Side-chain swaps in a minibinder against FlgN

The binder covered a long, helical surface of the FlgN protein from Alkalispirochaeta. Leucines and valines along this surface were interspersed with polar and acidic side chains, and one end was rich in arginine. The binder, an 86-residue minibinder, lay against it mainly through its second helix. All structures were computed, and every effect described here rests on a prediction of the interface, with nothing measured.

Target sequence: MTKDRLEDYRGQAKEHLLRYLDLLERQHQAITEGDTDRLEALVLESGDALAGLESVQRVLAAREREPASGERAEMESLVARAREQQKKNEECLRERRDDLGRRITELRIPRRARSVFAPPAHGGRSIDLTR

Starting binder sequence: MKEEIKKLEEELAKLKERAAKTIEALQEAYPELKKEIASGDDPDAKRVSVMLRLAELYQQADLILLRMEVLEERLEEIEKEEKEKE

Structure prediction before any mutation:
């Protein structure tokens, strides 16, 4: 494998990561707008971008013994940006789910509990992601 | 009415199946990904990709749960409306 071919693969890795970042930003917009259909499509596209990045990185790992220092620093910066955007998206999505959870709980309050002295809502959510 | 409820229940069942598959994928991937992160002395491209993929899987699970909650809210609204007509 020539040095020119290695630079092509490194360029492809950067392109996949930049595309992933763009998709993450679009996902944030979809979350904010409440457009869950568009959000799902964007998440599928971002999964494809990550698969592309992983494929290229696998080729580079098999060929490289010493990574290029300048390109490593640039890629690390892009990854940090992606991680930051992922956190923003996670927080925004969590806020929307919390709001929906409150609205569902209010809909389930029994008729006698809807008085002006309304007792606390009994919102039972059994979705267990942490167990 | 009845047709809308049936359609929403069918969509919810599909989302429950997707949620189960996504949770299973997370449970299968998480121990392996955690080992790769913990075993590295210094970061490399594989470890970074693993961290991004883990976060992506969690986001997919949250999205499915959000869609289920949207449908659940709609079903509760319909049930409430039907009780008030009676």
């Amino acid at each position: 494998m020539t040095k020119d071919r290695l630079e092509d693969y490194r360029g492809q890795a950067k392109e996949h990561l930049l595309r992933y970042l763009d998709l993450l930003e679009r996902q944030h917009q979809a979350i904010t707008e409440g457009d869950t259909d568009r959000l799902e499509a964007l998440v599928l596209e971002s999964g494809d971008a990550l698969a592309g990045l992983e494929s290229v990185q696998r080729v580079l790992a098999a060929r490289e013994r010493e990574p290029a220092s300048g390109e490593r620093a640039e890629m690390e910066s892009l990854v940090a940006r992606a991680r930051e955007q992922q956190k923003k998206n996670e927080e925004c999505l969590r806020e929307r789910r919390d709001d929906l959870g409150r609205r569902i709980t209010e809909l389930r309050i029994p008729r006698r509990a809807r008085s002006v002295f309304a007792p606390p809502a009994h919102g039972g959510r059994s979705i267990d992601l942490t167990r | 009415m009845k047709e809308e409820i049936k359609k929403l229940e069918e969509e919810l069942a599909k989302l429950k199946e997707r949620a189960a598959k996504t949770i299973e994928a997370l449970q299968e991937a998480y121990p392996e990904l955690k080992k790769e992160i913990a075993s590295g002395d210094d970061p490399d491209a594989k470890r970074v990709s693993v961290m991004l993929r883990l976060a992506e899987l969690y986001q997919q699970a949250d999205l499915i749960l959000l869609r289920m909650e949207v449908l659940e809210e709609r079903l509760e609204e319909i049930e409430k409306e039907e009780k008030e007509k009676e």

Each candidate was made by swapping binder residues in the best design so far, and was compared with that design.

(1) Introduced into the binder, Leu52Tyr gave a predicted affinity that was severely compromised. Leu52, on the second helix, had rested against target Leu50 and Arg83 and formed a backbone hydrogen bond with target Gln86. With tyrosine, the complex could not be modelled reliably. A rigid ring tipped with a hydroxyl may have been hard to accommodate where a smaller, wholly nonpolar side chain had fitted. Leucine was retained.

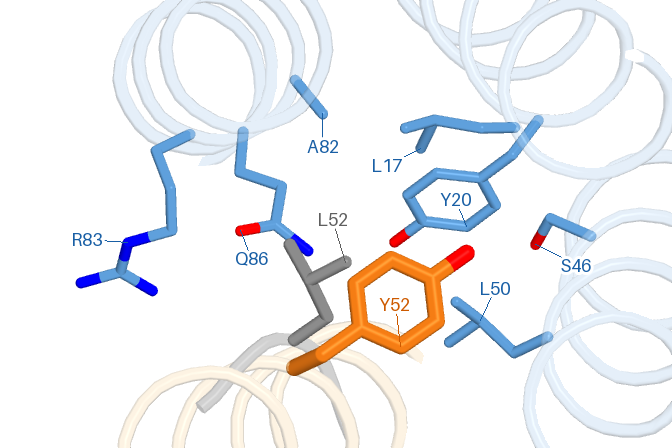
Leu52Tyr, overlaid on the earlier design near target Tyr20, Leu50, Arg83 and Gln86, with the old side chain in gray, the new one in orange and target residues in blue. These views use one predicted model apiece and draw its polar contacts as dashes; a bond that most other predictions lack is treated as absent in the text.

(2) For the Met51Asp variant, binding was expected to be stronger than that of the best design so far. Both side chains at this second-helix position only grazed target Arg83, and binder Ala45 lost its contact with target Gln57. The contacts therefore did not explain the gain, although a negative charge near an arginine could plausibly have helped. Asp51 was carried forward.

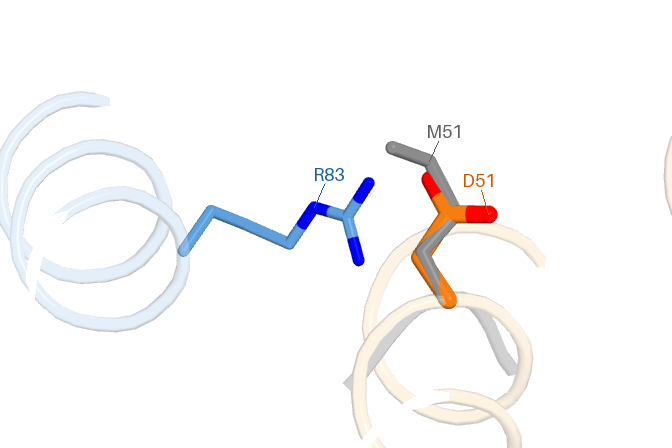
Met51Asp beside target Arg83.

(3) The overall prediction for Ala20Trp with Arg53His was poorer binding. Position 20, on the first helix, had no lasting contact with the target in either form. Binder Arg53 had lain along target Leu50 and formed a salt bridge with Glu54, whereas the shorter, largely uncharged histidine merely brushed Leu50. The binder also shifted, bringing its Ile23 against target Leu129. The lost salt bridge was a likely cause, but the tryptophan could not be ruled out. Neither swap was kept.

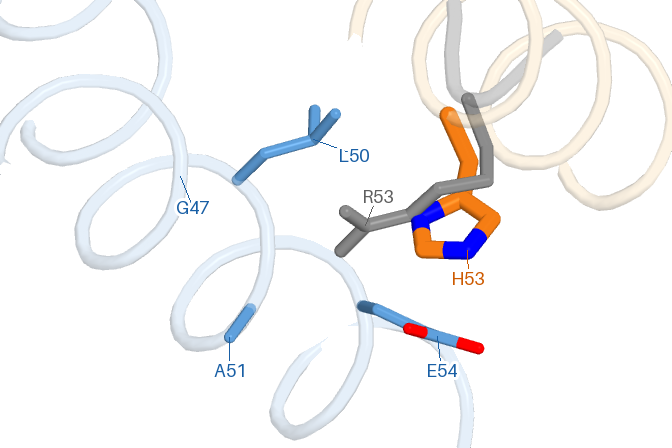
Arg53His near target Leu50 and Glu54.

(4) Introduced together, Ala19Leu, Ala55Gly, Gln59Leu and Leu63Gln improved the predicted affinity. Position 19, on the first helix, stayed clear of the target, and Gly55 only skimmed the target Gln86 on which alanine had rested. Leu59 exchanged a hydrogen bond to target Gln27 for close contact with Gln86, Asn89 and Glu90. Gln63 remained against target Leu39 and Glu40 but lost Val43. Nearby, binder Leu52 gained target Ala82, and binder Glu56 settled against target Tyr20 and Ser46. Leucine may have fitted well along the carbon stems of polar side chains, and glutamine may have suited an acidic neighbour, but no swap could be credited alone. All four were carried forward.

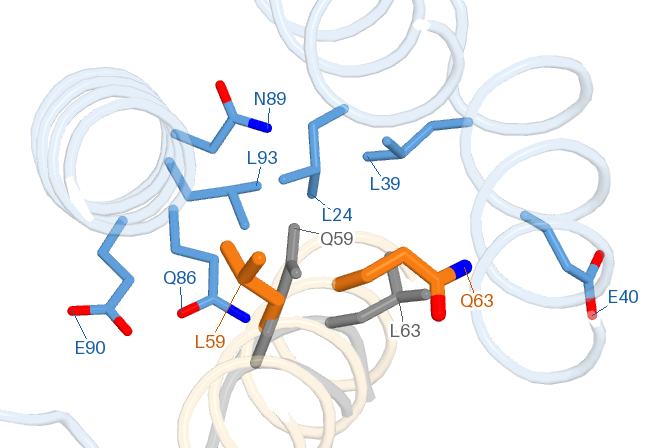
Gln59Leu and Leu63Gln among target Leu39, Glu40, Gln86, Asn89 and Glu90.

(5) With Tyr58Lys and Gln60Glu, binding was expected to be on par with the best design so far. Position 58 made only glancing contact with target Glu90 before and after, while glutamate at 60 leaned on target Val43 as glutamine had. Binder Asp62 lost its salt bridge to target Arg97 without an evident net cost. Neither new charge found a firm partner, and the swaps were not adopted.

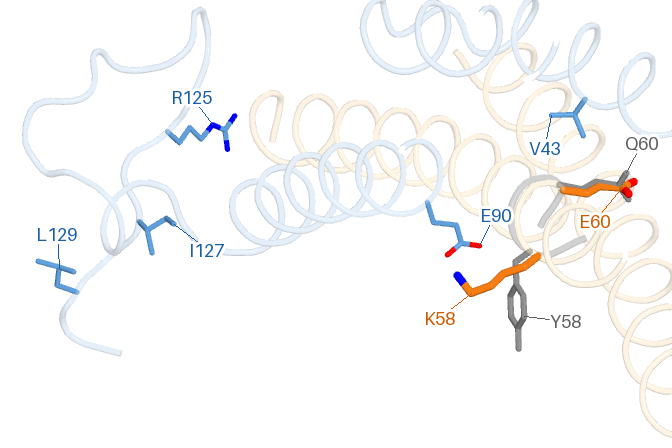
Tyr58Lys and Gln60Glu with target Val43 and Glu90.

(6) Gln60Met left predicted binding essentially unaffected. Methionine took over the contact with target Val43 and added no other. Together with the preceding candidate, this suggested that Val43 needed only a stretch of side-chain carbon beside it, whether the tip was polar, acidic or nonpolar. Gln60 was retained.

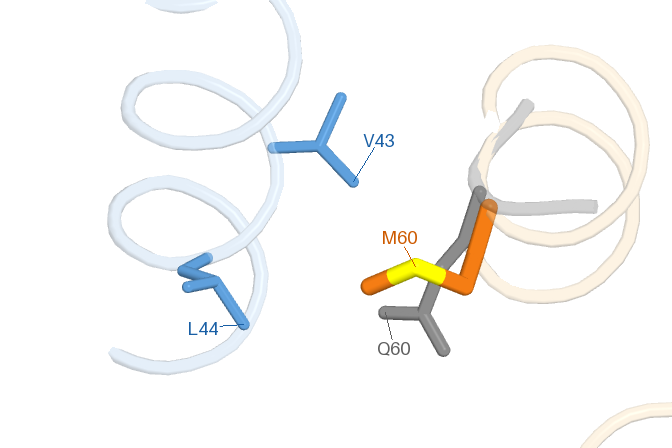
Gln60Met next to target Val43 and Leu44.

(7) When Tyr30Phe and Glu72Gln were introduced, the predicted affinity was conserved. Position 30, on the first helix, did not engage the target. Binder Glu72 had by this stage only a marginal hold on target Ile104 and Arg108, and glutamine sat more firmly against Ile104. Elsewhere, binder Asp62 approached the like-charged target Glu90, and binder Leu52 lost target Arg83. The charge at 72 appeared dispensable, but neither swap was taken forward.

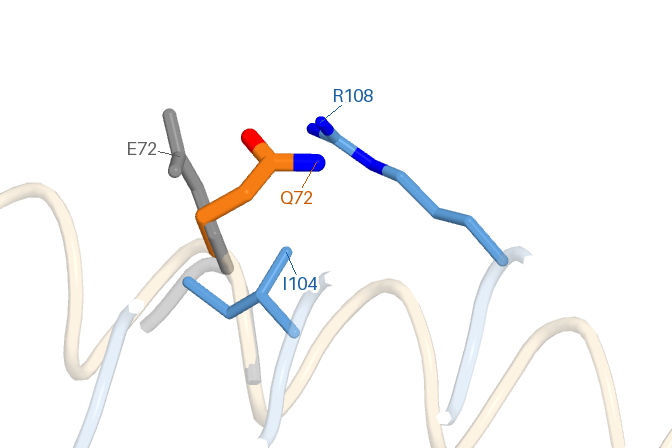
Glu72Gln near target Ile104 and Arg108.

(8) The Ala61Glu and Lys80Gln variant was expected to bind about as well as the best design so far. Glu61 reached target Ser126 and hydrogen-bonded to it, including its backbone, where alanine had made no stable contact. Gln80 turned a faint contact with target Leu107 into a hydrogen bond to its backbone. Binder Arg67, however, lost its bond to the backbone of target Thr36. Such peripheral bonds may have offered little over bonds to water, and the pair was set aside.

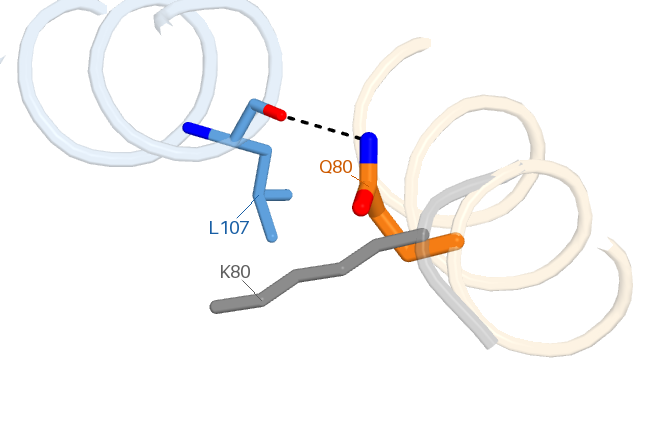
Lys80Gln beside target Leu107.

(9) The net prediction for Asp42Glu, Asp51Glu, Arg53Lys and Leu66Ser was much poorer binding. No dependable arrangement of the complex emerged, so the new contacts could not be assessed. The first three swaps preserved charge: Asp42 lay in a loop without a steady partner, Asp51 had grazed target Arg83 and Gln86, and Arg53 had paired with target Glu54. Leu66 had nestled among target Thr36, Leu93, Arg96 and Arg97, a space that a small, polar serine could hardly fill. That made it the leading suspect, though it was never tested alone. All four swaps were discarded.

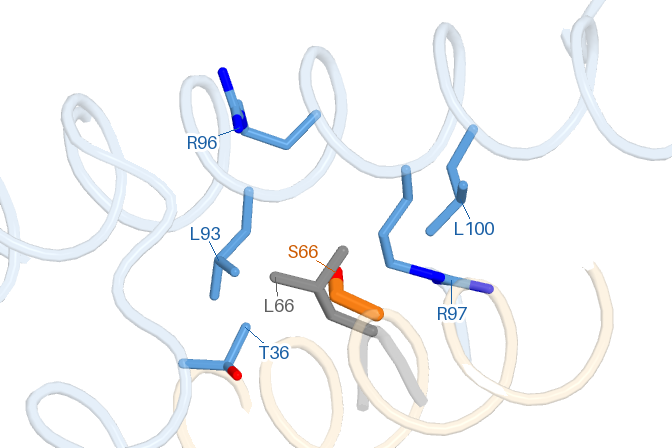
Leu66Ser, overlaid on the earlier design, with target Thr36, Leu93, Arg96, Arg97 and Leu100.

(10) Introduced as a set, Leu26Met, Leu65Trp, Arg67Leu and Glu76Arg severely compromised the predicted affinity. Position 26, on the first helix, remained away from the target, and Trp65 lay on target Arg97 as leucine had. Leu67 touched target Thr36 but could not replace the arginine's salt bridges to Asp37 and Glu40. Arg76 gave up the contact with target Leu107 and the salt bridge to Arg108, scarcely reaching Ile104 instead. The binder shifted, loosening contacts at its Glu56 and Leu66. Losing complementary charge at both an acidic and a basic patch probably contributed, and the set was not kept.

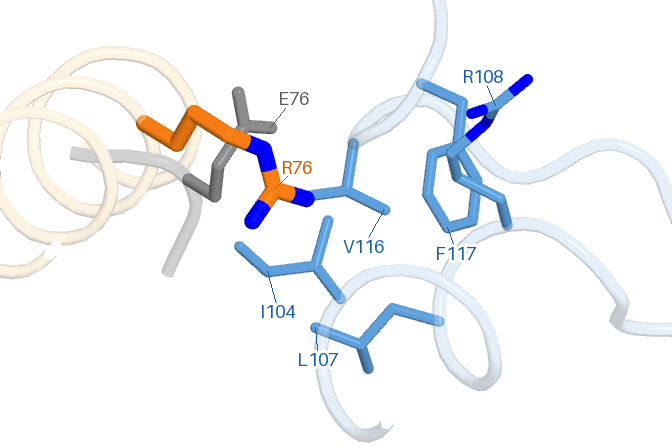
Glu76Arg near target Ile104, Leu107 and Arg108.

(11) For Glu56Asn, expected binding was level with that of the best design so far. The glutamate had hydrogen-bonded to target Tyr20, Ser46 and the backbone of Gly47. The shorter asparagine bonded to the backbone of target Val43 instead and kept the contact with Leu50. Binder Leu52 and Leu59 lost some contacts, while binder Arg53 lay closer along target Glu54. Position 56 thus seemed not to require a charge, although glutamate stayed in place.

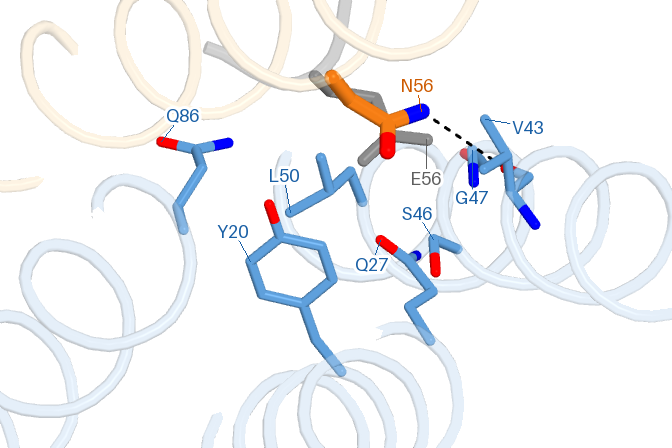
Glu56Asn among target Tyr20, Val43, Ser46, Gly47 and Leu50.

(12) Ser49Ile with Glu56Gln was predicted to improve binding. Ser49 had hardly reached target Glu54 and Gln57, whereas isoleucine fitted against both and against Leu53. Gln56 bonded to the backbone of target Val43, as asparagine had, and was long enough to rest on Tyr20, Gly47 and Leu50. Binder Ala45 regained target Gln57 and binder Arg53 bonded to the Gly47 backbone, while binder Leu52 lost target Ala82, Arg83 and Gln86. Added nonpolar burial at 49 and a neutral amide at 56 were both plausible contributors. Both swaps were carried forward.

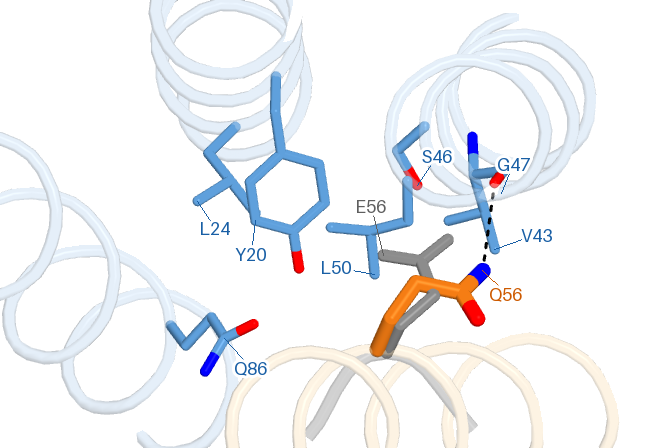
Glu56Gln among target Tyr20, Val43, Gly47 and Leu50.

(13) With Ile49Leu, Gln60Trp, Glu69Ile and Lys83Gln introduced, the predicted affinity was compromised. Leu49 kept the same partners as isoleucine, Trp60 spread over target Glu40, Val43 and Leu44, and Gln83 lost a faint contact with target Arg111. Ile69 still touched target Arg97 and Leu100 but could not form the salt bridge to Arg97. Binder Ala45, Gln63 and Val70 also lost contacts. The missing charge pair or crowding by the tryptophan could have been responsible, and none of the swaps was retained.

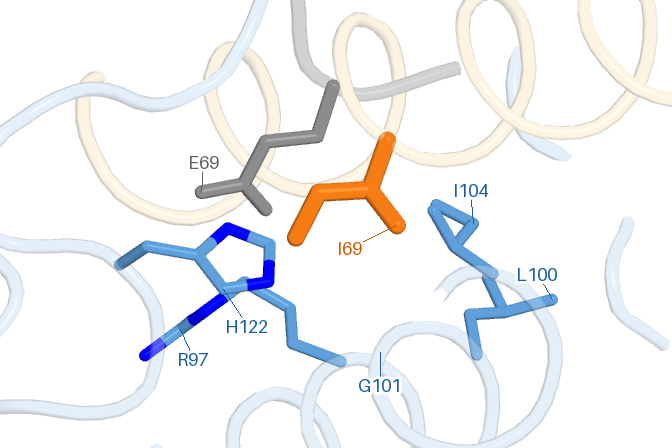
Glu69Ile near target Arg97, Leu100 and Ile104.

(14) For the Leu65Lys variant, binding was expected to match that of the best design so far. Lysine lay against target Arg97 as leucine had, despite bringing a like charge close to it. Its carbon chain presumably preserved the contact while its flexible tip remained solvated. Leu65 was retained.

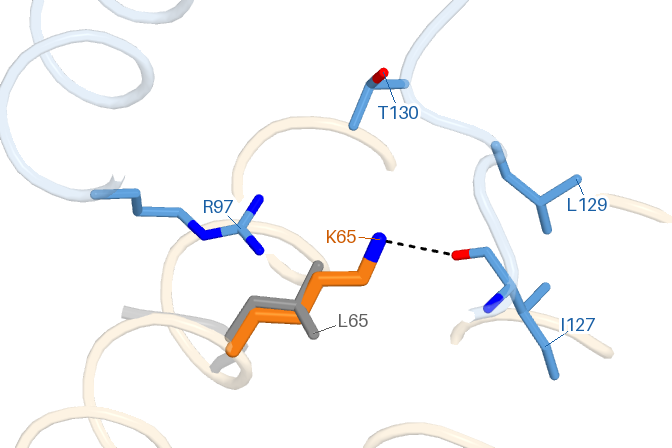
Leu65Lys beside target Arg97.

(15) Taken together, Leu52Phe, Glu72Phe, Glu73Leu and Glu76Tyr led to poorer predicted binding. Phe52 reached beyond target Leu50 to Tyr20, Val79, Ala82 and Arg83, so a ring could be modelled here, although neighbouring binder Arg53 and Gln56 lost contacts. Phe72 met target Ile109, Ala113 and Phe117. Leu73 kept target Ile104 but lost Leu100 and the salt bridge to Arg103, while Tyr76 engaged target Leu107 and Ile109 but lost the bridge to Arg108. The extra nonpolar contact apparently failed to offset these losses, and the swaps were dropped.

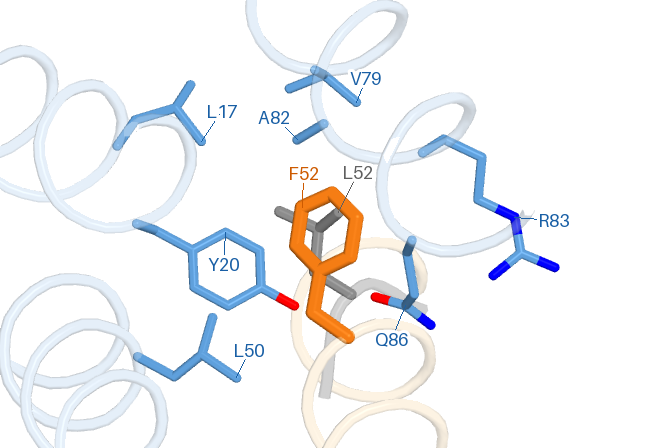
Leu52Phe among target Tyr20, Leu50, Val79, Ala82 and Arg83.

(16) Introduced alone, Leu59Tyr reduced the predicted affinity. Tyrosine hydrogen-bonded to target Gln27, as the original glutamine had, and touched Ile31, Val43, Asn89 and Leu93, but it left Gln86 and Glu90. Binder Leu52 recovered earlier contacts, whereas binder Gln56 lost target Tyr20 and Gly47, and binder Ala45 lost target Gln57. The larger ring may have altered how the helix sat, at its neighbours' expense. Leu59 was retained.

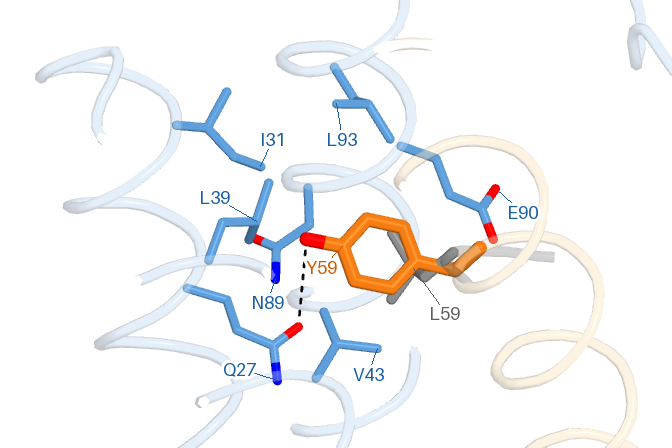
Leu59Tyr among target Gln27, Ile31, Val43, Asn89 and Leu93.

The best design overall was candidate 12, which carried Ala19Leu, Ser49Ile, Met51Asp, Ala55Gly, Glu56Gln, Gln59Leu and Leu63Gln. It was predicted to bind far better than the starting design. Its interface was modelled with confidence and included a salt bridge between binder Asp51 and target Arg83.

Final binder sequence: MKEEIKKLEEELAKLKERLAKTIEALQEAYPELKKEIASGDDPDAKRVIVDLRLGQLYLQADQILLRMEVLEERLEEIEKEEKEKE

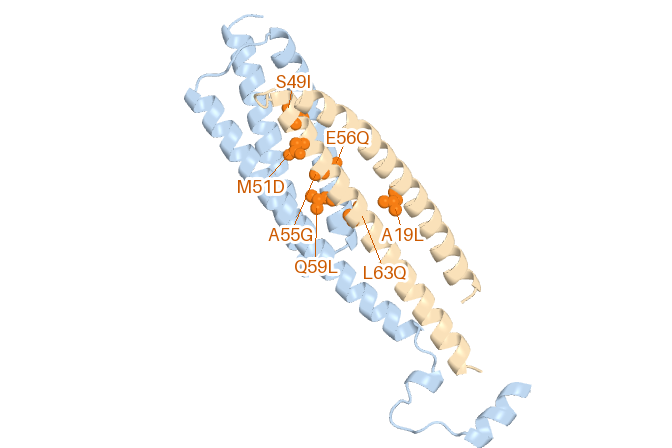
The final complex, with the target in pale blue, the binder in pale orange and the side chains that differ from the start as orange spheres.

The predictions favored a binder helix with medium-sized aliphatic side chains at its main contacts: Ile49 against target Leu53, Leu52 against Leu50, Leu59 along Gln86 to Glu90, and Leu66 against Leu93. Glutamines at binder positions 56 and 63 suited the mixed surface around target Val43. The favored charges complemented the target's, with binder Arg53 facing Glu54, binder Arg18 and Arg67 facing the patch at Asp37 and Glu40, and binder acids at 51, 62, 69, 73 and 76 facing arginines. Much of this evidence came from grouped swaps, so individual contributions remained uncertain. Binder positions 58, 60, 65 and 72 tolerated some change. The predictions most directly disfavored tyrosine at 52 or 59, and also went against combinations that put serine at 66 or gave up the salt bridges at 53, 67, 69, 73 or 76, even where new contacts appeared in their place.